Target, a YrzI family small protein: MNAHTFFMTVRELRICQKNYFRNRDQESLKQSKHFEEMIDMEIKRVENEFRKRGLDLYSYKYKK

Starting antibody Fv, with heavy (HC) and light (LC) chains each numbered sequentially: VH: QVQLVESGGGVVQPGRSLRLSCAASGFTFSDAIMHWVRQAPGKGLEWVALIARDGSYDYYSDSVKGRFTISRDNSKNTLYLQLKSLRPDDTAVYYCVGVTVSPYVFLLFHWGQGTLVTVSS VL: DIQMTQSPSSLSASIGDRVTITCRASRHIGDLLNWYQHKPGRAPKLLIYEASNLHAGVPSRFSGSGSGTDFTFTISSLQPEDFATYYCQQVFLLPLAFGGGTKVDIK

This is the structural model for those sequences.
């Protein structure tokens, strides 16, 4: 995903988490778990790219 | 060879139940987010449900929520869909869909060939 | 929920034509949009993921572009095997949602 999409995904995760803590509704919990999975998969993709190229994660720049 | 093979479709009366199965092979099933997608005759694709890799959460479209249950058995590499309180508008081909990540590709999308469910009086 | 508006609902085209299909999301979805090809009697096939990435083994005549709410799918030179129905799908927010589909027929 591009950098803007990643920001939006993290933002939506936080919204869902706050709604869950407020309301304890299962819809917000399930939606938050969906965004957690998307973020974890993107982190894994970037880590794999850095390992493949021998690059330091601290110097990472998102492509777009 | 990735394969997803659906089974359990058939002709049933309204109000009855069916259980669909999807047997998976050729990939690590426990690493895949699994979905059901359906297509009614003459209609477009409709997303039905998903289940997390470890089964820890599921999510349903509003059209099936409360009537359908998605589940998985990672020890048997099998995805399930329990269809209850079936209606004529549940008539469709039901597809099993897998979403996985490889070390070199973000997502792999695998579709089964589908199983037909017909709900008629 | 996110509504996906796909247009046109159908089109007629000749071999060699450039075909363009659009999808509009009811809210911003970043680049999290997929395109599928579906032929009668076959499983749907992923063509493009994350708006613009060709899936493995997909011919380069297929392309996608867009971000946010407006997305475009293009076939640069239509081939006989490209007569099918095409669907977009947003994969950002649950519940996931397909567009209504675009049937591409022989002119």
């Amino acid at each position: 995903m591009n950098a803007h999409t990643f920001f939006m995904t993290v933002r939506e995760l936080r919204i869902c988490q706050k709604n869950y803590f407020r309301n304890r509704d299962q819809e917000s919990l399930k939606q938050s778990k969906h965004f957690e999975e998307m973020i974890d998969m993107e982190i894994k993709r970037v880590e794999n790219e850095f390992r493949k190229r021998g690059l330091d994660l601290y110097s990472y720049k998102y492509k777009k | 060879q990735v394969q997803l093979v659906e089974s359990g479709g058939g002709v049933v009366q309204p109000g009855r139940s069916l259980r669909l199965s999807c047997a998976a092979s050729g990939f690590t099933f426990s690493d895949a987010i699994m979905h059901w997608v359906r297509q009614a005759p003459g209609k477009g694709l409709e997303w039905v449900a998903l289940i997390a890799r470890d089964g820890s959460y599921d999510y349903y479209s509003d059209s099936v929520k409360g009537r359908f249950t998605i589940s998985r058995d990672n020890s048997k590499n099998t995805l399930y869909l329990q269809l209850k309180s079936l209606r004529p508008d549940d008539t469709a081909v039901y597809y099993c869909v897998g979403v996985t990540v490889s070390p070199y590709v973000f997502l792999l999308f695998h579709w089964g060939q589908g199983t037909l469910v017909t709900v008629s009086s | 929920d996110i509504q996906m508006t796909q247009s046109p609902s159908s089109l007629s085209a000749s071999i060699g034509d450039r075909v363009t299909i659009t999808c509009r999301a009811s809210r911003h979805i970043g680049d999290l949009l997929n395109w599928y090809q579906h032929k009668p009697g076959r499983a749907p096939k992923l063509l493009i993921y994350e708006a613009s990435n060709l899936h493995a083994g997909v011919p380069s005549r297929f392309s996608g572009s867009g971000s946010g709410t407006d997305f475009t799918f293009t076939i640069s030179s239509l081939q006989p095997e490209d007569f099918a129905t095409y669907y977009c799908q947003q994969v950002f927010l649950l519940p996931l949602a397909f567009g209504g589909g675009t049937k591409v027929d022989i002119k």

All structures and binding outcomes here are computed predictions, not measurements.

## Variant 1: LC L94R

LC L94, in CDR-L3, packs against target Q31 and H34, and its backbone hydrogen-bonds to Q31. True or false: L94R would boost the predicted affinity.

Result: False; predicted affinity falls sharply. The variant has no reliable modelled pose. A long, charged arginine is probably a poor substitute for leucine's compact nonpolar surface.

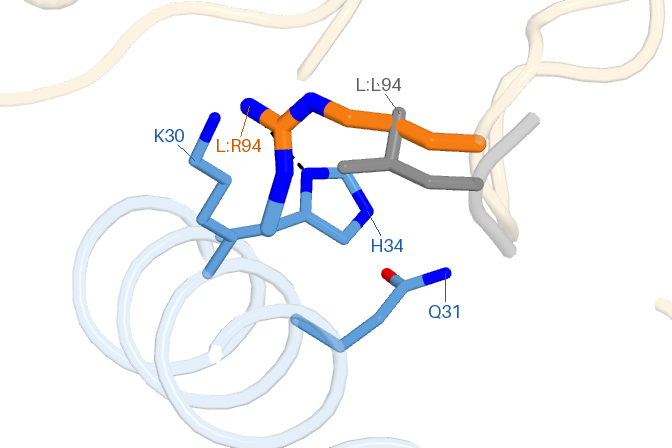
LC L94R near target K30, Q31 and H34, with the old side chain gray, the new one orange and target residues blue. Dashes in these pictures mark polar contacts in a single prediction; a bond that most other predictions lack is treated as absent in the text.

## Variant 2: LC F92R

LC F92, in CDR-L3, lies against target M8, T9, E12 and F35, with a backbone hydrogen bond to H34. Is F92R predicted to be a stronger binder?

Result: No, a much weaker one. No convincing complex emerges. Although E12 offers an opposite charge, this largely nonpolar patch seems to need a hydrophobic ring.

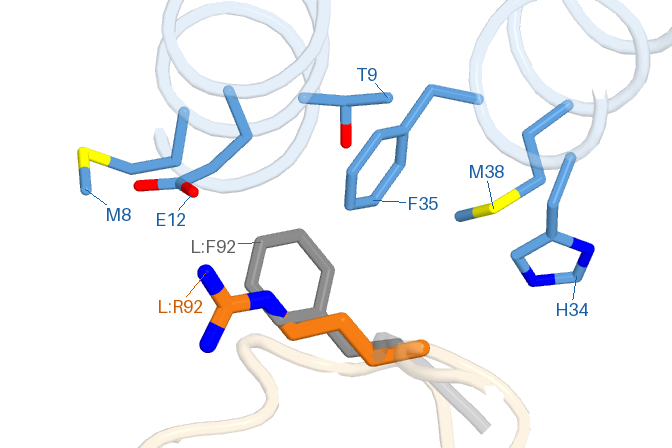
LC F92R with target M8, T9, E12, H34 and F35.

## Variant 3: HC Y57R

HC Y57, in CDR-H2, rests on target K33 and H34. Is predicted binding lost with Y57R?

Result: Yes, it declines steeply, and the pose is too uncertain to read. The edit removes a flat packing surface and puts positive charge near K33, either of which could hurt.

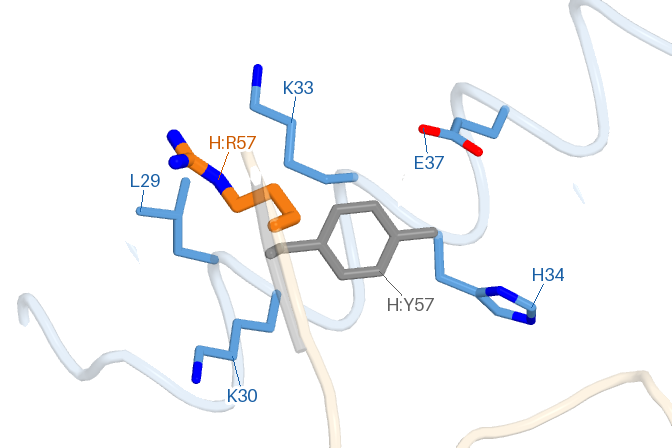
HC Y57R with target K30, K33, H34 and E37.

## Variant 4: HC V101S/F106M

In CDR-H3, HC V101 packs against target M41, and HC F106 against target R45. Which direction does predicted affinity move with V101S/F106M?

Result: Nowhere; it stays about level. S101 only grazes M41 and M106 finds no lasting partner, while LC L32 gains contact with target M38. The original contacts may contribute little, or the new one may compensate. The starting design remains the running best.

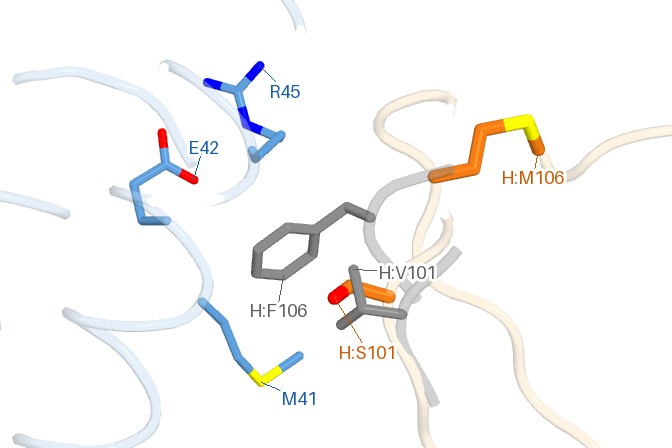
HC V101S/F106M with target M41, E42 and R45.

## Variant 5: HC Y59K

HC Y59, in CDR-H2, hydrogen-bonds to target E27 and packs against E27 and K30. Is Y59K predicted to bind worse than the running best?

Result: Yes, far worse, with no dependable pose. Lysine could in principle pair with E27, but it lacks the ring that covers K30 and may repel that residue.

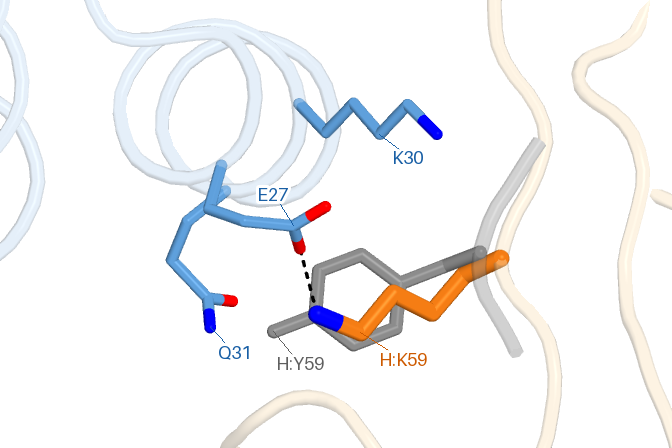
HC Y59K with target E27, K30 and Q31.

## Variant 6: HC Y59T

The same HC tyrosine, which touches target E27 and K30, becomes a small, uncharged residue. True or false: Y59T would raise the predicted affinity.

Result: False; predicted affinity goes down. T59 makes no persistent target contact, though LC L32 picks up target M1. Threonine keeps a hydroxyl but is probably too short to replace the ring.

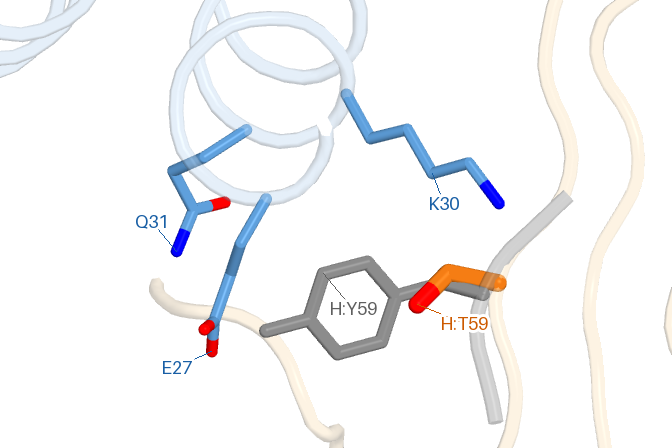
HC Y59T with target E27, K30 and Q31.

## Variant 7: HC I33F

HC I33, in CDR-H1, packs against target E37. Is I33F expected to be a stronger binder?

Result: Yes, stronger, and it becomes the running best. F33 reaches target H34 and M41 as well as E37. HC Y57 gains a hydrogen bond to H34 as the LC F92 backbone loses its own, and LC L32 contacts target M1. The larger ring likely fills space along the helix that isoleucine leaves open.

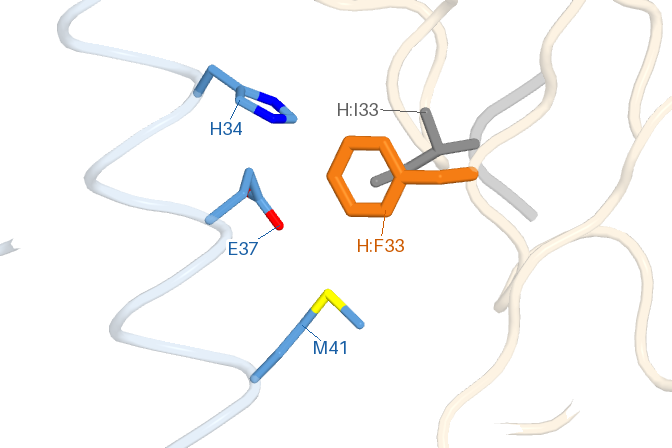
HC I33F with target H34, E37 and M41.

## Variant 8: HC Y57R and LC I29L

HC Y57 now packs against target K33, H34 and E37 and hydrogen-bonds to H34. LC I29, in CDR-L1, only brushes target M8. Does predicted binding suffer with Y57R/I29L?

Result: Yes, heavily. R57 keeps K33 and forms a salt bridge with E37 but leaves H34, while L29 grazes target T5. HC D58 also loses its backbone bond to target K30, and LC L94 its packing on target Q31. Since Y57R fares badly alone, it is the likelier cause, and the salt bridge seems a poor trade for the ring.

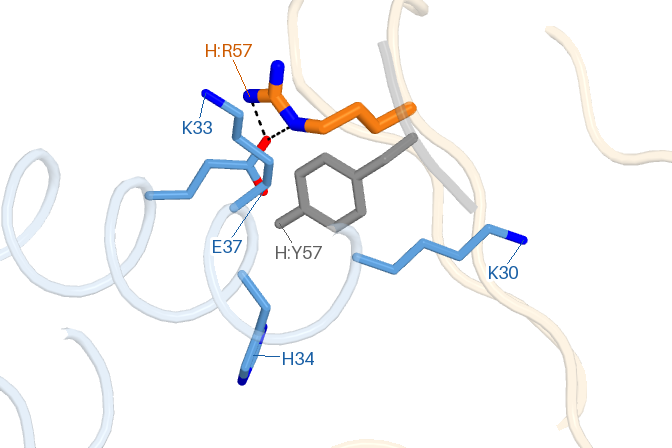
HC Y57R with target K30, K33, H34 and E37.

## Variant 9: LC D31N/L93M

LC D31, in CDR-L1, packs against and hydrogen-bonds to target N2 and T5. LC L93, in CDR-L3, touches target Q31 and F35. Which way does predicted affinity move with D31N/L93M?

Result: Upward, and both edits join HC I33F in the running best. N31 keeps the side-chain and backbone bonds to T5 but releases N2. M93 stays on F35 and trades Q31 for target E12. A neutral amide may be easier to bury than aspartate, and flexible methionine may fit better, but neither edit is tested alone.

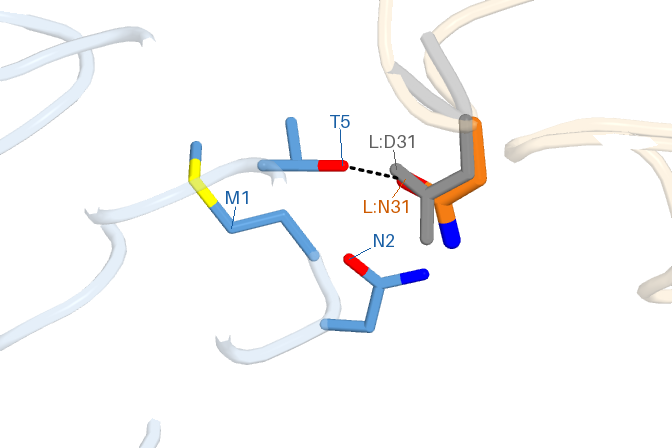
LC D31N with target M1, N2 and T5.

## Variant 10: LC F92Y

LC F92 still sits against target M8, T9, E12 and F35. Is F92Y predicted to bind worse than the running best?

Result: Yes, worse. Y92 hydrogen-bonds to the backbone of M8 and keeps the other contacts, but both it and LC H28 lose their packing on M8. Accommodating the hydroxyl apparently costs more than the new bond returns.

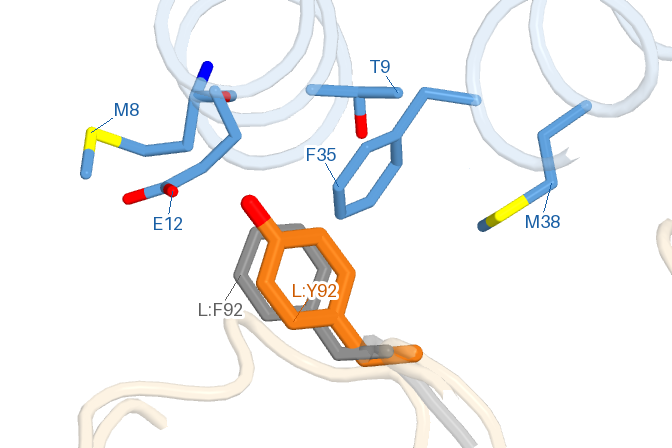
LC F92Y with target M8, T9, E12 and F35.

## Variant 11: HC F33Y and LC M93L

In the running best, HC F33 packs steadily only against target E37, and LC M93 against target E12 and F35. True or false: F33Y/M93L would improve the predicted affinity.

Result: False; predicted affinity drops. Y33 adds a hydrogen bond to E37, and L93 returns to target Q31 and F35. The bond to target H34 passes from HC Y57 back to the LC F92 backbone. Either the added hydroxyl or the loss of methionine could be responsible.

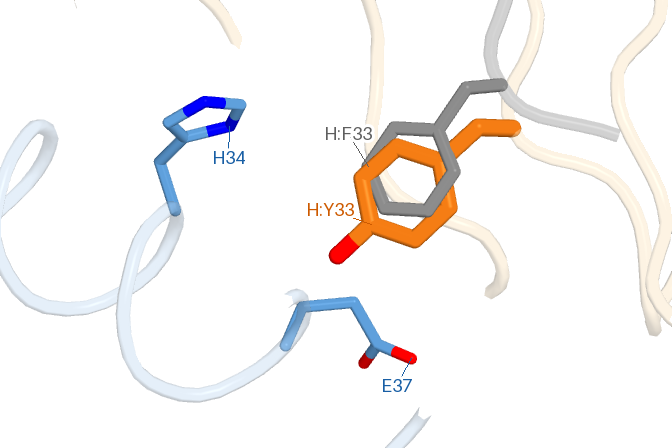
HC F33Y with target H34 and E37.

## Variant 12: LC G30R/N31L

In CDR-L1, LC G30 lightly touches target T5 and M8, and LC N31 hydrogen-bonds to T5. Is G30R/N31L a stronger binder in the prediction?

Result: No, it is far weaker. R30 packs against M8, but L31 makes no bonds to T5. LC R27 loses its salt bridge with target E12, LC H28 leaves M8, and HC Y57 loses its bond to target H34. Leucine's side chain cannot hydrogen-bond, and replacing glycine may also distort the loop.

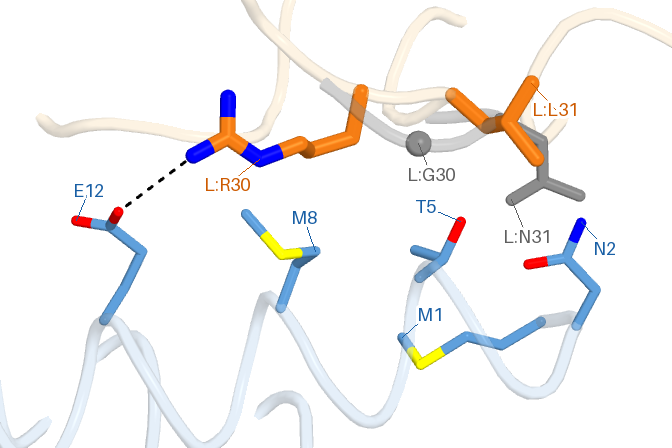
LC G30R/N31L with target N2, T5, M8 and E12.

## Variant 13: HC D58E and LC H28W

HC D58, in CDR-H2, holds target K30 through a salt bridge and a backbone hydrogen bond. LC H28, in CDR-L1, packs against target M8. Is modelled binding lost with D58E/H28W?

Result: Yes, it falls a long way. E58 preserves both links to K30. W28 covers target H4 and M8, while LC F92 loses M8. The bulky indole may crowd F92 off that methionine, although a cost from the longer acid cannot be excluded.

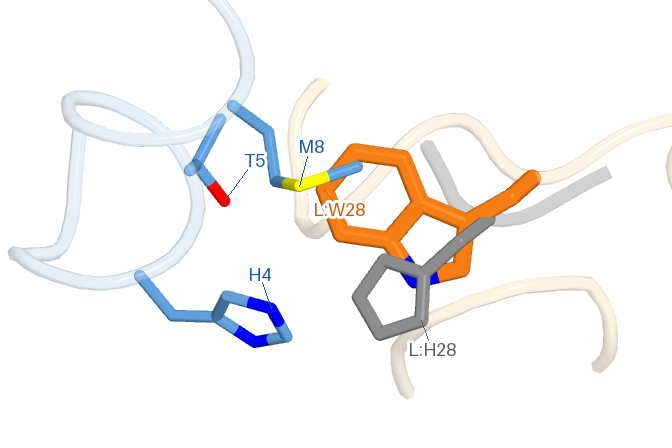
LC H28W with target H4, T5 and M8.

## Variant 14: HC Y57W/D58P

HC Y57 packs against target K33 and H34 and hydrogen-bonds to H34, while HC D58 pairs with target K30. Where does the expected affinity go with Y57W/D58P?

Result: Downward. W57 keeps the packing without the hydrogen bond, and P58 keeps the backbone bond to K30 without the salt bridge. LC L94 also loses packing on target Q31. New contacts of HC D31, V101 and Y104 with target K44, R45 and K52, respectively, seem not to make up for these losses.

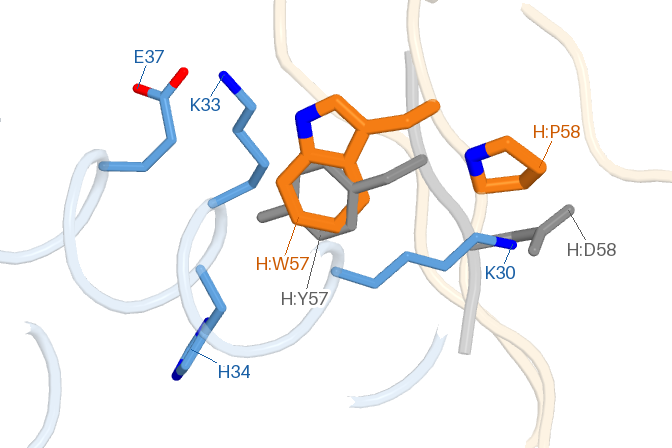
HC Y57W/D58P with target K30, K33, H34 and E37.

## Variant 15: HC Y59T

In the running best, HC Y59 packs against target K30 but no longer bonds to target E27. On this background, is Y59T predicted to bind worse?

Result: Yes, much worse. T59 again has no stable contact, though HC V101 gains target R45. With no E27 bond to lose, the drop suggests that the ring's packing on K30 matters in itself.

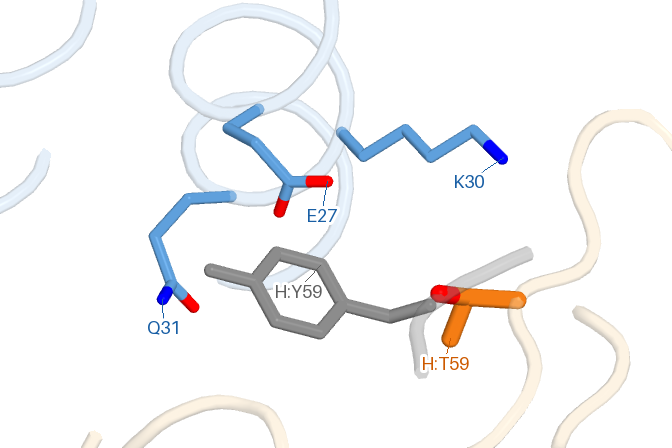
HC Y59T with target E27, K30 and Q31.

## Variant 16: LC I29Y/L32K

In CDR-L1, LC I29 skims target T5 and M8, and LC L32 packs against target M1 and T5. True or false: I29Y/L32K would increase the computed affinity.

Result: False; computed affinity decreases. Y29 has no steady hold on the target. K32 keeps M1 and T5, and both it and LC F92 reach target M38, but LC E50 loses its bond to the M1 backbone. A charge between methionines may be costly, or tyrosine may disturb the loop.

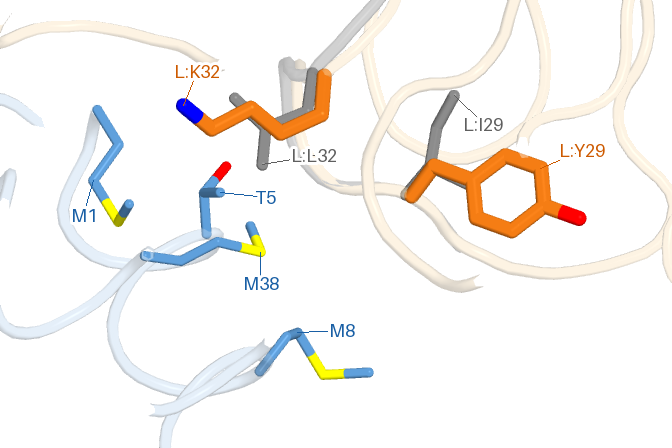
LC I29Y/L32K with target M1, T5, M8 and M38.

## Variant 17: LC N31T/F92H

LC N31 hydrogen-bonds to target T5, and LC F92 packs against target M8, T9, E12 and F35. Is N31T/F92H predicted to bind more strongly?

Result: No, more weakly. T31 retains the bonds to T5, whereas H92 meets the patch only loosely and LC H28 loses M8. The smaller, more polar ring is the likelier culprit, though it is not tested alone.

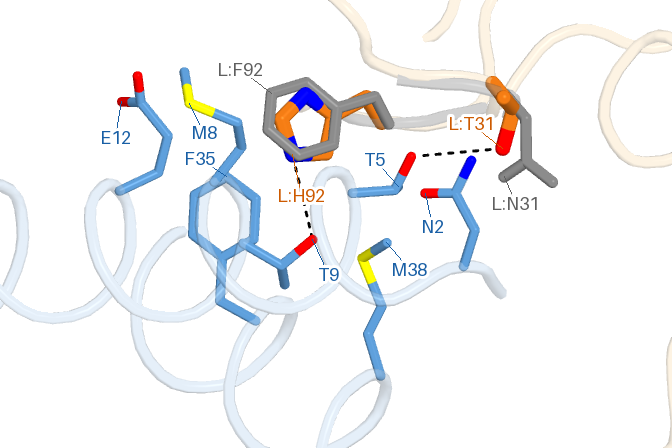
LC N31T/F92H with target T5, M8, T9, E12 and F35.

## Variant 18: HC Y57Q and LC V91L

HC Y57 lies against target K33 and H34 and bonds to H34. LC V91, in CDR-L3, just reaches target M38. Is predicted binding lost with Y57Q/V91L?

Result: Yes, by a wide margin. Q57 shifts to target K30 and K33 and abandons H34, which bonds to the LC F92 backbone instead. L91 only brushes H34 and M38. As with arginine, losing the ring on H34 is a plausible cause, though V91L may contribute.

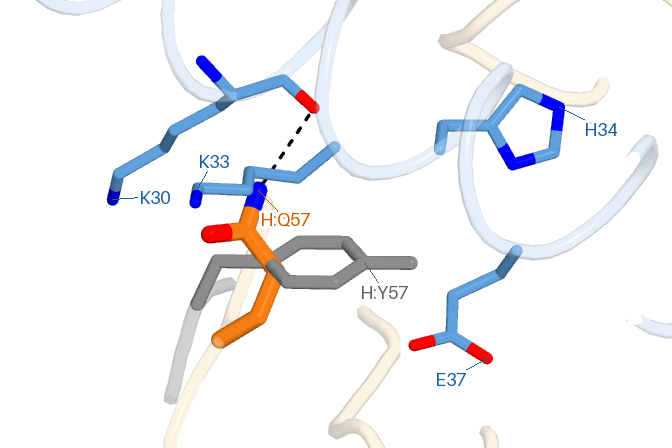
HC Y57Q with target K30, K33, H34 and E37.

## What this target wants

The overall best is variant 9, carrying HC I33F and LC D31N/L93M. It is predicted to bind far better than the starting design, with moderate confidence in the modelled interface.

Final sequence: VH: QVQLVESGGGVVQPGRSLRLSCAASGFTFSDAFMHWVRQAPGKGLEWVALIARDGSYDYYSDSVKGRFTISRDNSKNTLYLQLKSLRPDDTAVYYCVGVTVSPYVFLLFHWGQGTLVTVSS VL: DIQMTQSPSSLSASIGDRVTITCRASRHIGNLLNWYQHKPGRAPKLLIYEASNLHAGVPSRFSGSGSGTDFTFTISSLQPEDFATYYCQQVFMLPLAFGGGTKVDIK

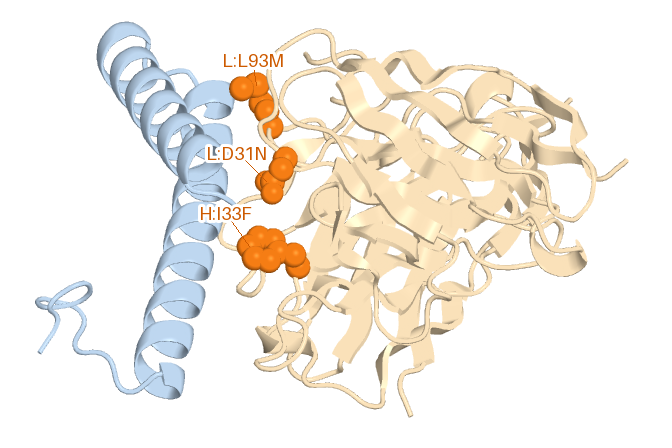
The final complex, with the target pale blue, the binder pale orange and the side chains that differ from the start as orange spheres.

The predictions favor aromatic rings against the target's helices: phenylalanine at LC 92 on M8, T9, E12 and F35, phenylalanine at HC 33 on E37, and tyrosines at HC 57 on K33 and H34 and at HC 59 on K30. Beside them, they favor leucine at LC 94 on Q31 and H34, and the combination of methionine at LC 93 on E12 and F35 with asparagine at LC 31 bonding to T5.

The best model also keeps salt bridges from HC R53, D58 and K65 to target E37, K30 and E27, respectively, and from LC R27 to target E12, though their individual worth is untested. HC 101 and 106 appear more tolerant of change.

The predictions argue against replacing the key rings or LC L94 with charged or small polar side chains, against a hydroxyl on LC F92 and, less certainly, against extra bulk in CDR-L1. Here, they favor preserving close packing over trading it for a new hydrogen bond or salt bridge.